Design review of a minibinder against a YlbF family regulator

The target was a YlbF family regulator from a Verrucomicrobiota bacterium.

Target sequence: MNVLAEPVGVIQKTQDLCQSLLELPNFNELRGKVDAFMADEMAKYSYQMLTERSQMLQEKQSAGAPITDEEIAQYEALRDTFLKNTVATSFIEAQKEIQALQETVNQYFSKTFEIGRVPQAADFESCGSGCGCH

Starting binder sequence: MPSSDEWRQMIEQVRQLIYVNEMLISHAKRRKARGGGDDNPELDKMIKELEEERDFWKSWLRFFEAMAAQ

Modelled complex:
Amino acid sequence: MNVLAEPVGVIQKTQDLCQSLLELPNFNELRGKVDAFMADEMAKYSYQMLTERSQMLQEKQSAGAPITDEEIAQYEALRDTFLKNTVATSFIEAQKEIQALQETVNQYFSKTFEIGRVPQAADFESCGSGCGCH
Amino acid sequence: MPSSDEWRQMIEQVRQLIYVNEMLISHAKRRKARGGGDDNPELDKMIKELEEERDFWKSWLRFFEAMAAQ
Repeated sequence: MNVLAEPVGVIQKTQDLCQSLLELPNFNELRGKVDAFMADEMAKYSYQMLTERSQMLQEKQSAGAPITDEEIAQYEALRDTFLKNTVATSFIEAQKEIQALQETVNQYFSKTFEIGRVPQAADFESCGSGCGCH
Repeated sequence: MPSSDEWRQMIEQVRQLIYVNEMLISHAKRRKARGGGDDNPELDKMIKELEEERDFWKSWLRFFEAMAAQ
């Protein structure tokens, strides 16, 4: 007899989590920052210029041609231009926040498997300090 | 929201950035080794900054991969 726990309850709680994400004050702003990056011609152009220069350097390296200091400086200038673009930096900050949320969810899932009960916030601080991880 | 194909294009582009970043790290380490491998704080700082940048692009890559898997 294969008595697997039906995932309906887990799926429902996961949907509740998704609803809670949508209710976070900044979550839709994070999604909007991703959309803004994809729609911004200057940010996309800056990124394209950087990646095209990267492809040229990769092709030179593969051909055994030396990479000059001037070529490195040109790449670094394109990188700096991209990282100063406010649409790009807003996207970067949104990406970091989304990843932090994902990591928190992953930590709760992993801790539940490890300790066999519902984790509390203290369960994470103790492990980080080494005091409670015996 | 970007399509799966748009995310895949971002993946290919950021992999090129990672490649170049690793190439620049290798160039800097070879220059350090040619100087005898001794204390060179400007070169050490450049290597550290390039390694931090590589880790940043790898974080972007993981994000794009997660989005493209949707």

All structures and effects on binding were computed predictions, not measurements.

1. The starting design served as the reference until a variant improved on it. F56D put an acid in the binder's second helix, where Phe56 had rested against target Ile92. Modelled in complex with the target, the variant was seemingly no different as a binder, and it was not kept. Asp56 formed a salt bridge with target Lys96, which may have roughly repaid the lost hydrophobic contact.

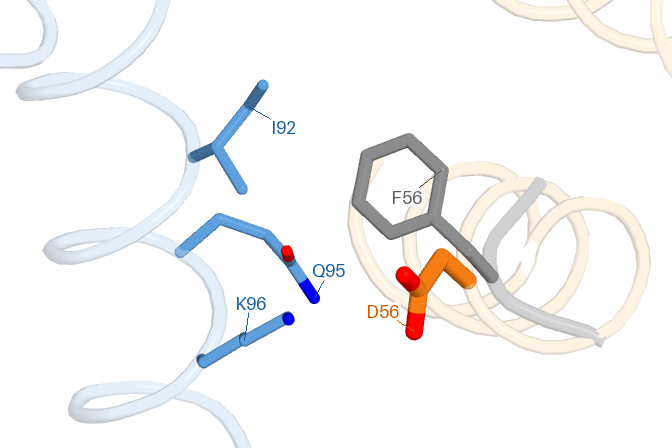
F56D with target Ile92, Gln95 and Lys96, showing the old side chain in gray, the new one in orange and target residues in blue. These views use one predicted model apiece and draw its polar contacts as dashes; only those that persist from model to model count as bonds in the text.

2. W60V shrank a second-helix tryptophan that touched target Tyr47, Phe82, Phe91 and Ile92 and hydrogen-bonded to Gln95. As long as W60V was included, the binder was predicted to fall far short of the reference. Of those target residues, valine reached only Ile92. A small branched side chain probably could not fill the aromatic pocket, and it had no counterpart to the indole's hydrogen-bond donor.

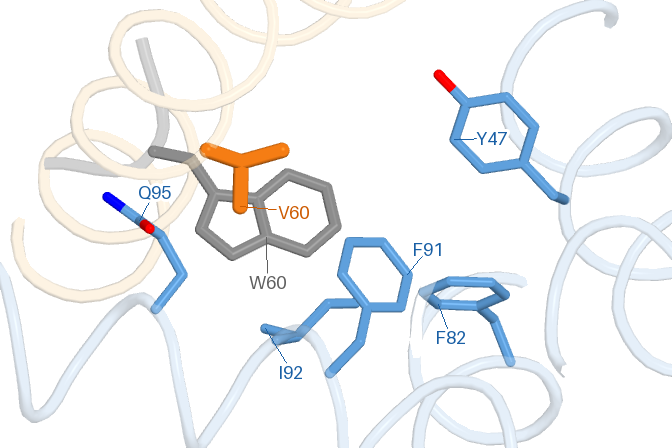
W60V with target Tyr47, Phe82, Phe91, Ile92 and Gln95.

3. F63Y added a hydroxyl to a second-helix ring that lay against target Phe91, Gln95, Ile98 and Gln99. Swapped into the reference, it impaired predicted binding. Tyr63 exchanged target Ile98 and Gln99 for Leu30 and Val34, while the binder's N-terminal loop lost contact with target Val34 and Asp35. Accommodating a polar group in these largely nonpolar surroundings may have unsettled the loop.

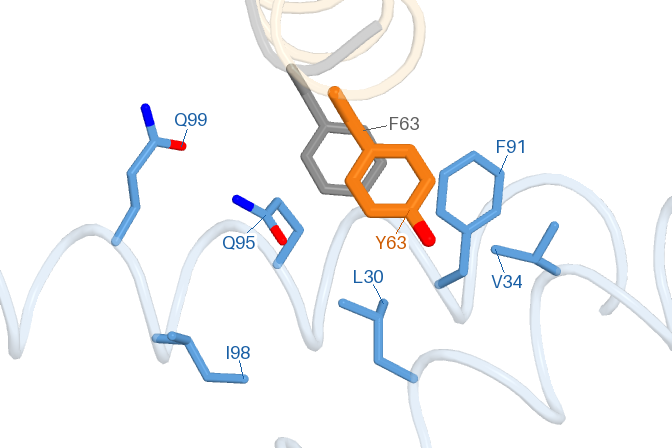
F63Y with target Leu30, Val34, Phe91, Gln95, Ile98 and Gln99.

4. L17Y enlarged a leucine in the binder's first helix that nestled among target Tyr47, Leu50 and Thr51. The modelled variant appeared to be a much weaker binder. It could not be placed reliably on the target, so its contacts were unknown. Tyrosine was plausibly too bulky for the space that leucine occupied.

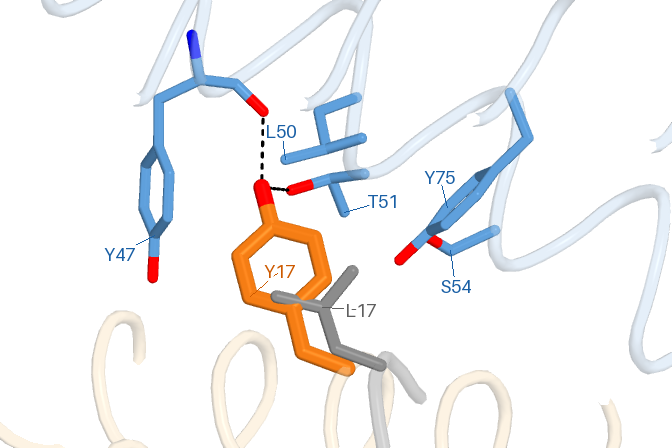
L17Y with target Tyr47, Leu50, Thr51, Ser54 and Tyr75.

5. M10N replaced a first-helix methionine that reached target Phe37, Met38 and Tyr47. With this substitution, the binder was expected to underperform the reference by a wide margin. No dependable arrangement of the complex emerged. The short, polar asparagine was probably a poor match for a hydrophobic patch that methionine's flexible chain could cover.

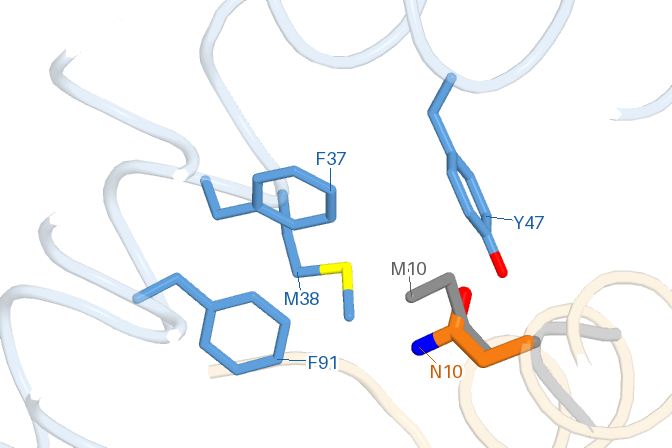
M10N, laid onto the earlier design's pose, with target Phe37, Met38, Tyr47 and Phe91.

6. V20Q introduced an amide into the first helix, where valine had met target Ser54, Leu57 and Tyr75. Placed in the reference, the substitution severely impaired computed binding. The binder's position was too uncertain for contacts to be assigned. One likely cost was burying a polar group without hydrogen-bond partners to replace the water it had shed.

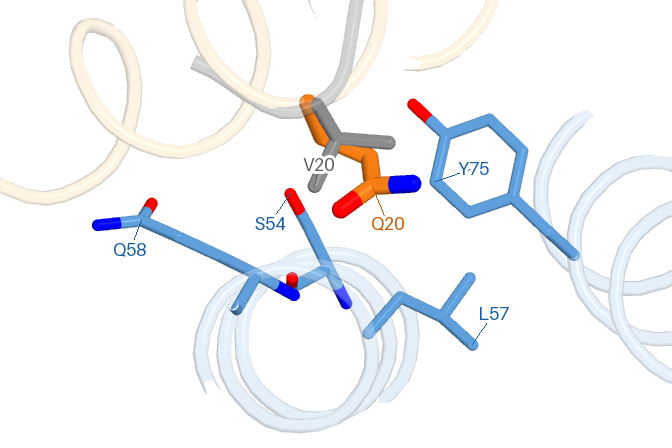
V20Q with target Ser54, Leu57, Gln58 and Tyr75.

7. Q13R placed a positive charge in the first helix, where glutamine had touched target Tyr47 and Thr51. In the modelled complex, the variant seemed a weaker binder. Arg13 kept those neighbours, reached target Gln48 and hydrogen-bonded to Thr51, and binder Val14 gained a backbone hydrogen bond to target Tyr47. These gains did not explain the decline, although partly burying a charge may have been costly.

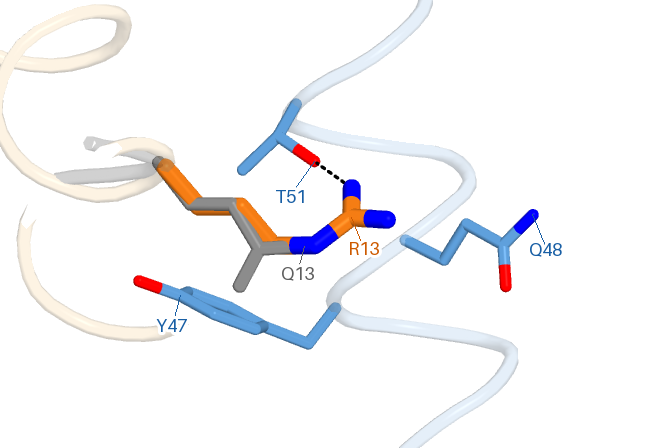
Q13R with target Tyr47, Gln48 and Thr51.

8. V14L lengthened a first-helix residue that only grazed target Tyr47. As long as it carried V14L, the binder was predicted to trail the reference badly. Leu14 likewise hardly reached the target, but binder Met10 lost target Tyr47 and binder Met1 lost target Val34. The damage may have been indirect, with the larger side chain disturbing how the binder's helices fitted together.

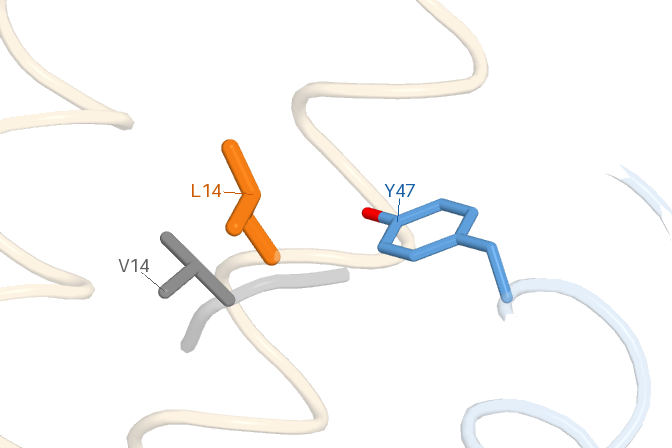
V14L with target Tyr47.

9. V20M put a longer nonpolar chain in place of the binder valine beside target Ser54, Leu57 and Tyr75. Swapped into the reference, it left predicted binding essentially unaltered and was not adopted. Met20 still lay against target Leu57 and Tyr75. Set beside V20Q, this suggested that hydrophobic character mattered more here than exact length.

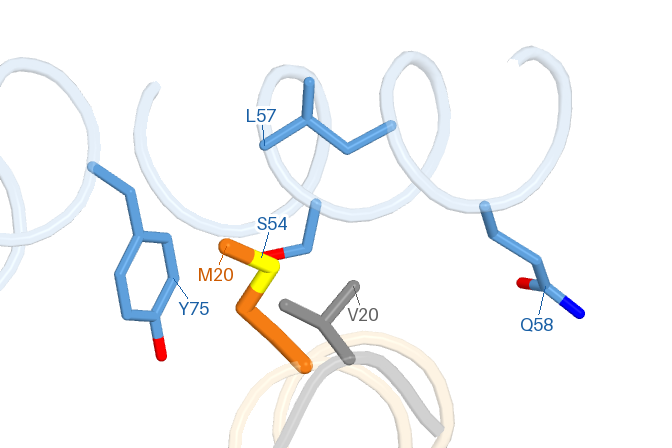
V20M with target Ser54, Leu57, Gln58 and Tyr75.

10. N21E added a negative charge at a first-helix position where asparagine had made no lasting contact with the target. Modelled in complex, the variant was seemingly a stronger binder, and it became the reference. Glu21 hydrogen-bonded to target Tyr75 and formed a salt bridge with target Arg79. Its extra reach and complementary charge probably outweighed a lost hydrogen bond between binder Ser59 and target Gln95.

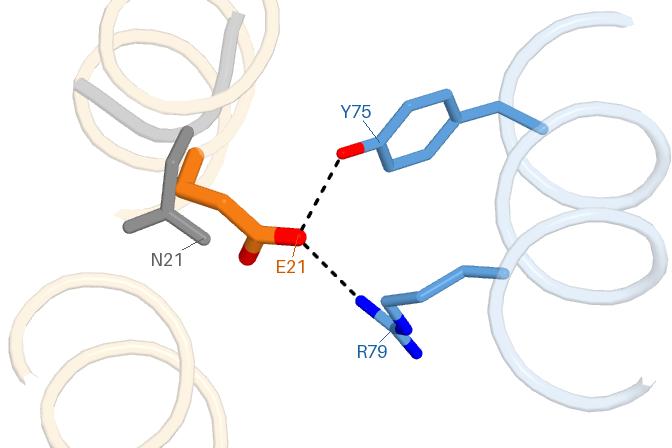
N21E with target Tyr75 and Arg79.

11. H27R replaced a histidine late in the first helix that merely brushed target Gln61. With H27R included, the binder was predicted to outbind the reference, and the substitution was carried forward with N21E. Arg27 lay against target Ile72 without forming a salt bridge to the target. The benefit may have come from its long aliphatic stem covering more nonpolar surface.

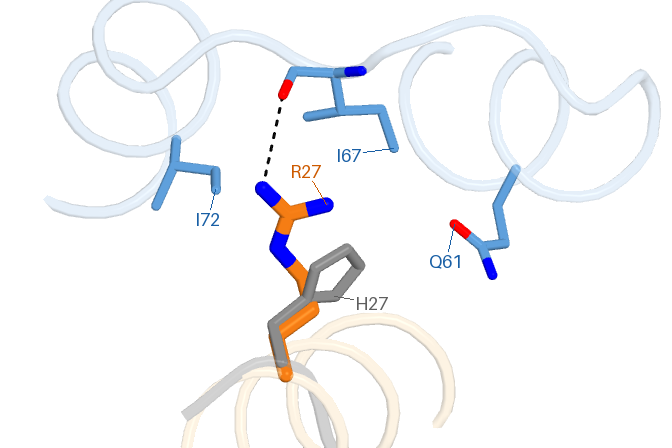
H27R with target Gln61, Ile67 and Ile72.

12. F63L removed the second-helix ring that, in the reference, contacted target Phe91, Gln95 and Ile98. The substitution weakened computed binding. Leu63 touched only target Leu30 and Phe91, and binder Met1 again let go of target Val34 and Asp35. Since tyrosine had also fared worse, the site seemed to prefer a side chain both aromatic and wholly nonpolar.

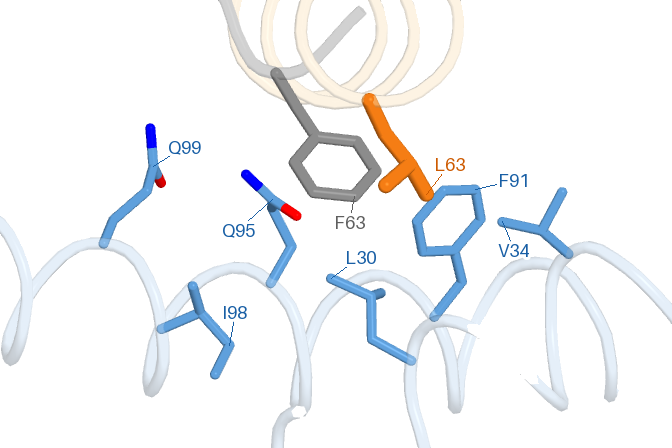
F63L with target Leu30, Val34, Phe91, Gln95, Ile98 and Gln99.

13. S59Y put a large ring on the second helix, where serine had made backbone hydrogen bonds to target Gln95 and Gln99. The variant, as modelled, appeared to bind more weakly. Tyr59 leaned on target Lys96 instead of making those bonds, and binder Met1 lost target Val34 and Asp35. The added bulk may have nudged this end of the binder out of place.

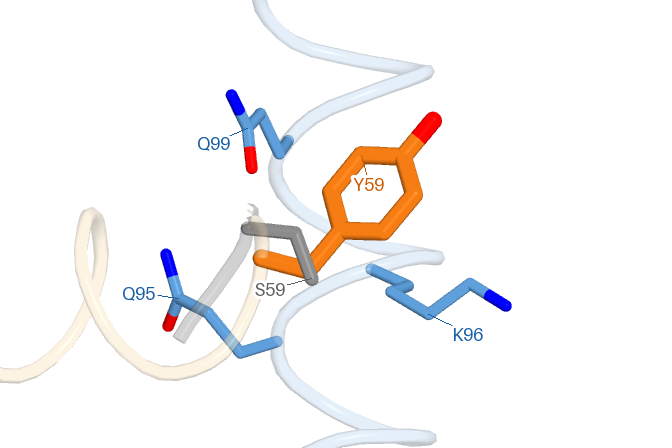
S59Y with target Gln95, Lys96 and Gln99.

14. E53A removed a second-helix acid that formed a salt bridge with target Arg79. With alanine there, the binder was expected to track the reference closely, and the reference stayed as it was. Ala53 still touched target Arg79, while binder Gln16 gained a hydrogen bond to target Ser54. The bridge was perhaps dispensable because binder Glu21 already paired with the same arginine.

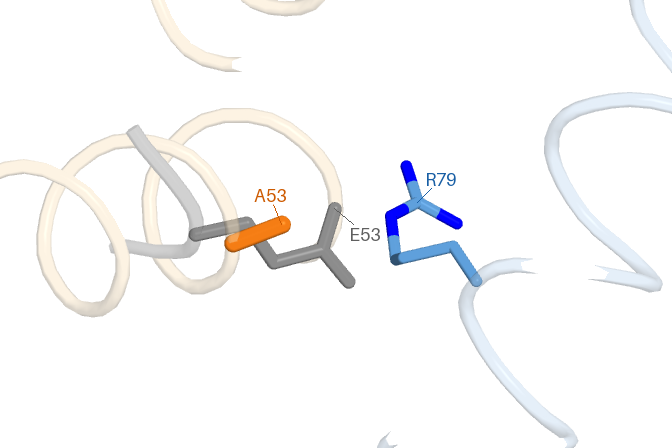
E53A with target Arg79.

15. Q16S+E53H+F56D altered both binder helices. Gln16 had touched target Gln55, Glu53 had paired with target Arg79, and Phe56 had covered target Leu83 and Ile92. Swapped into the reference together, the substitutions boosted predicted binding and were all kept. Ser16 hydrogen-bonded to target Ser54, and His53 to target Arg79. Asp56 bridged to target Lys96, despite lying near the like-charged target Glu93. Elsewhere, binder Trp7 reached target Phe91. The smaller serine may have let the first helix settle closer, but no substitution could take the credit alone: F56D had made little difference to the starting design, and the others were never tried singly.

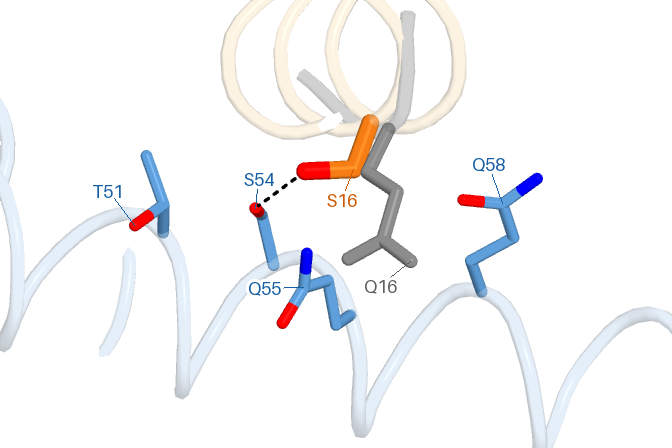
Q16S with target Thr51, Ser54, Gln55 and Gln58.

16. Q13G removed a first-helix side chain that now lay against target Tyr47 and Thr51 and hydrogen-bonded to target Gln48 and Thr51. Modelled with the target, the variant seemed no different as a binder and was not retained. Gly13 scarcely met the target, but binder Met10 settled against target Tyr47 and binder Ser16 added hydrogen bonding with target Ser54. Either these adjustments compensated or the glutamine's bonds had contributed little.

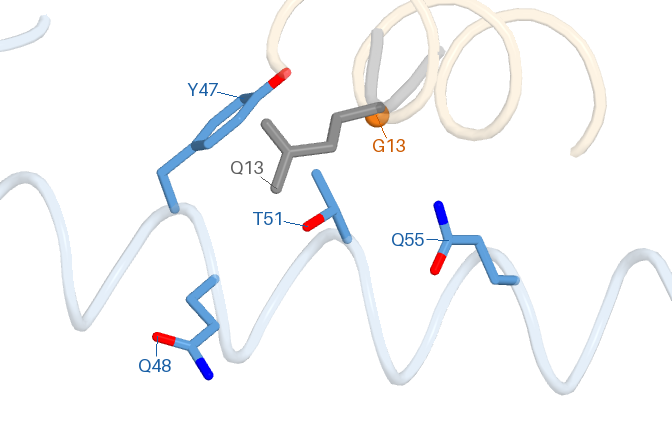
Q13G with target Tyr47, Gln48, Thr51 and Gln55.

The best design was variant 15, which carried Q16S+N21E+H27R+E53H+F56D. It was predicted to bind far better than the starting design, and its interface was modelled with confidence.

Final binder sequence: MPSSDEWRQMIEQVRSLIYVEEMLISRAKRRKARGGGDDNPELDKMIKELEEHRDDWKSWLRFFEAMAAQ

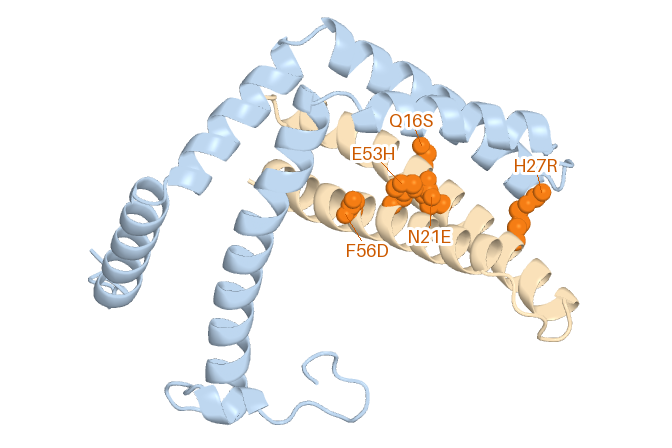
The final complex, with the target in pale blue, the binder in pale orange and side chains that differ from the start as orange spheres.

The predictions favored a closely fitted hydrophobic core. On the binder's second helix, this meant Trp60 among target Tyr47, Phe82 and Phe91, with Phe63 alongside. On the first, it meant Met10 near target Phe37, Leu17 against target Leu50 and Thr51, and valine or methionine at position 20 against target Leu57 and Tyr75. Binder Val14 was much preferred to leucine, although its side chain hardly met the target.

Around that core, the predictions favored binder Glu21 facing target Tyr75 and Arg79. They also favored binder Arg27, although its contact with target Ile72 was not evident in the final model. Binder Ser16, His53 and Asp56 helped as a set, offering polar partners to target Ser54, Arg79 and Lys96.

The substitutions to avoid in the binder, by these predictions, were polar amides at positions 10 and 20, greater bulk at 14, 17 and 59, a small residue at 60, tyrosine or leucine at 63, and arginine at 13. Every predicted gain came from leaving the core residues intact and changing those around them.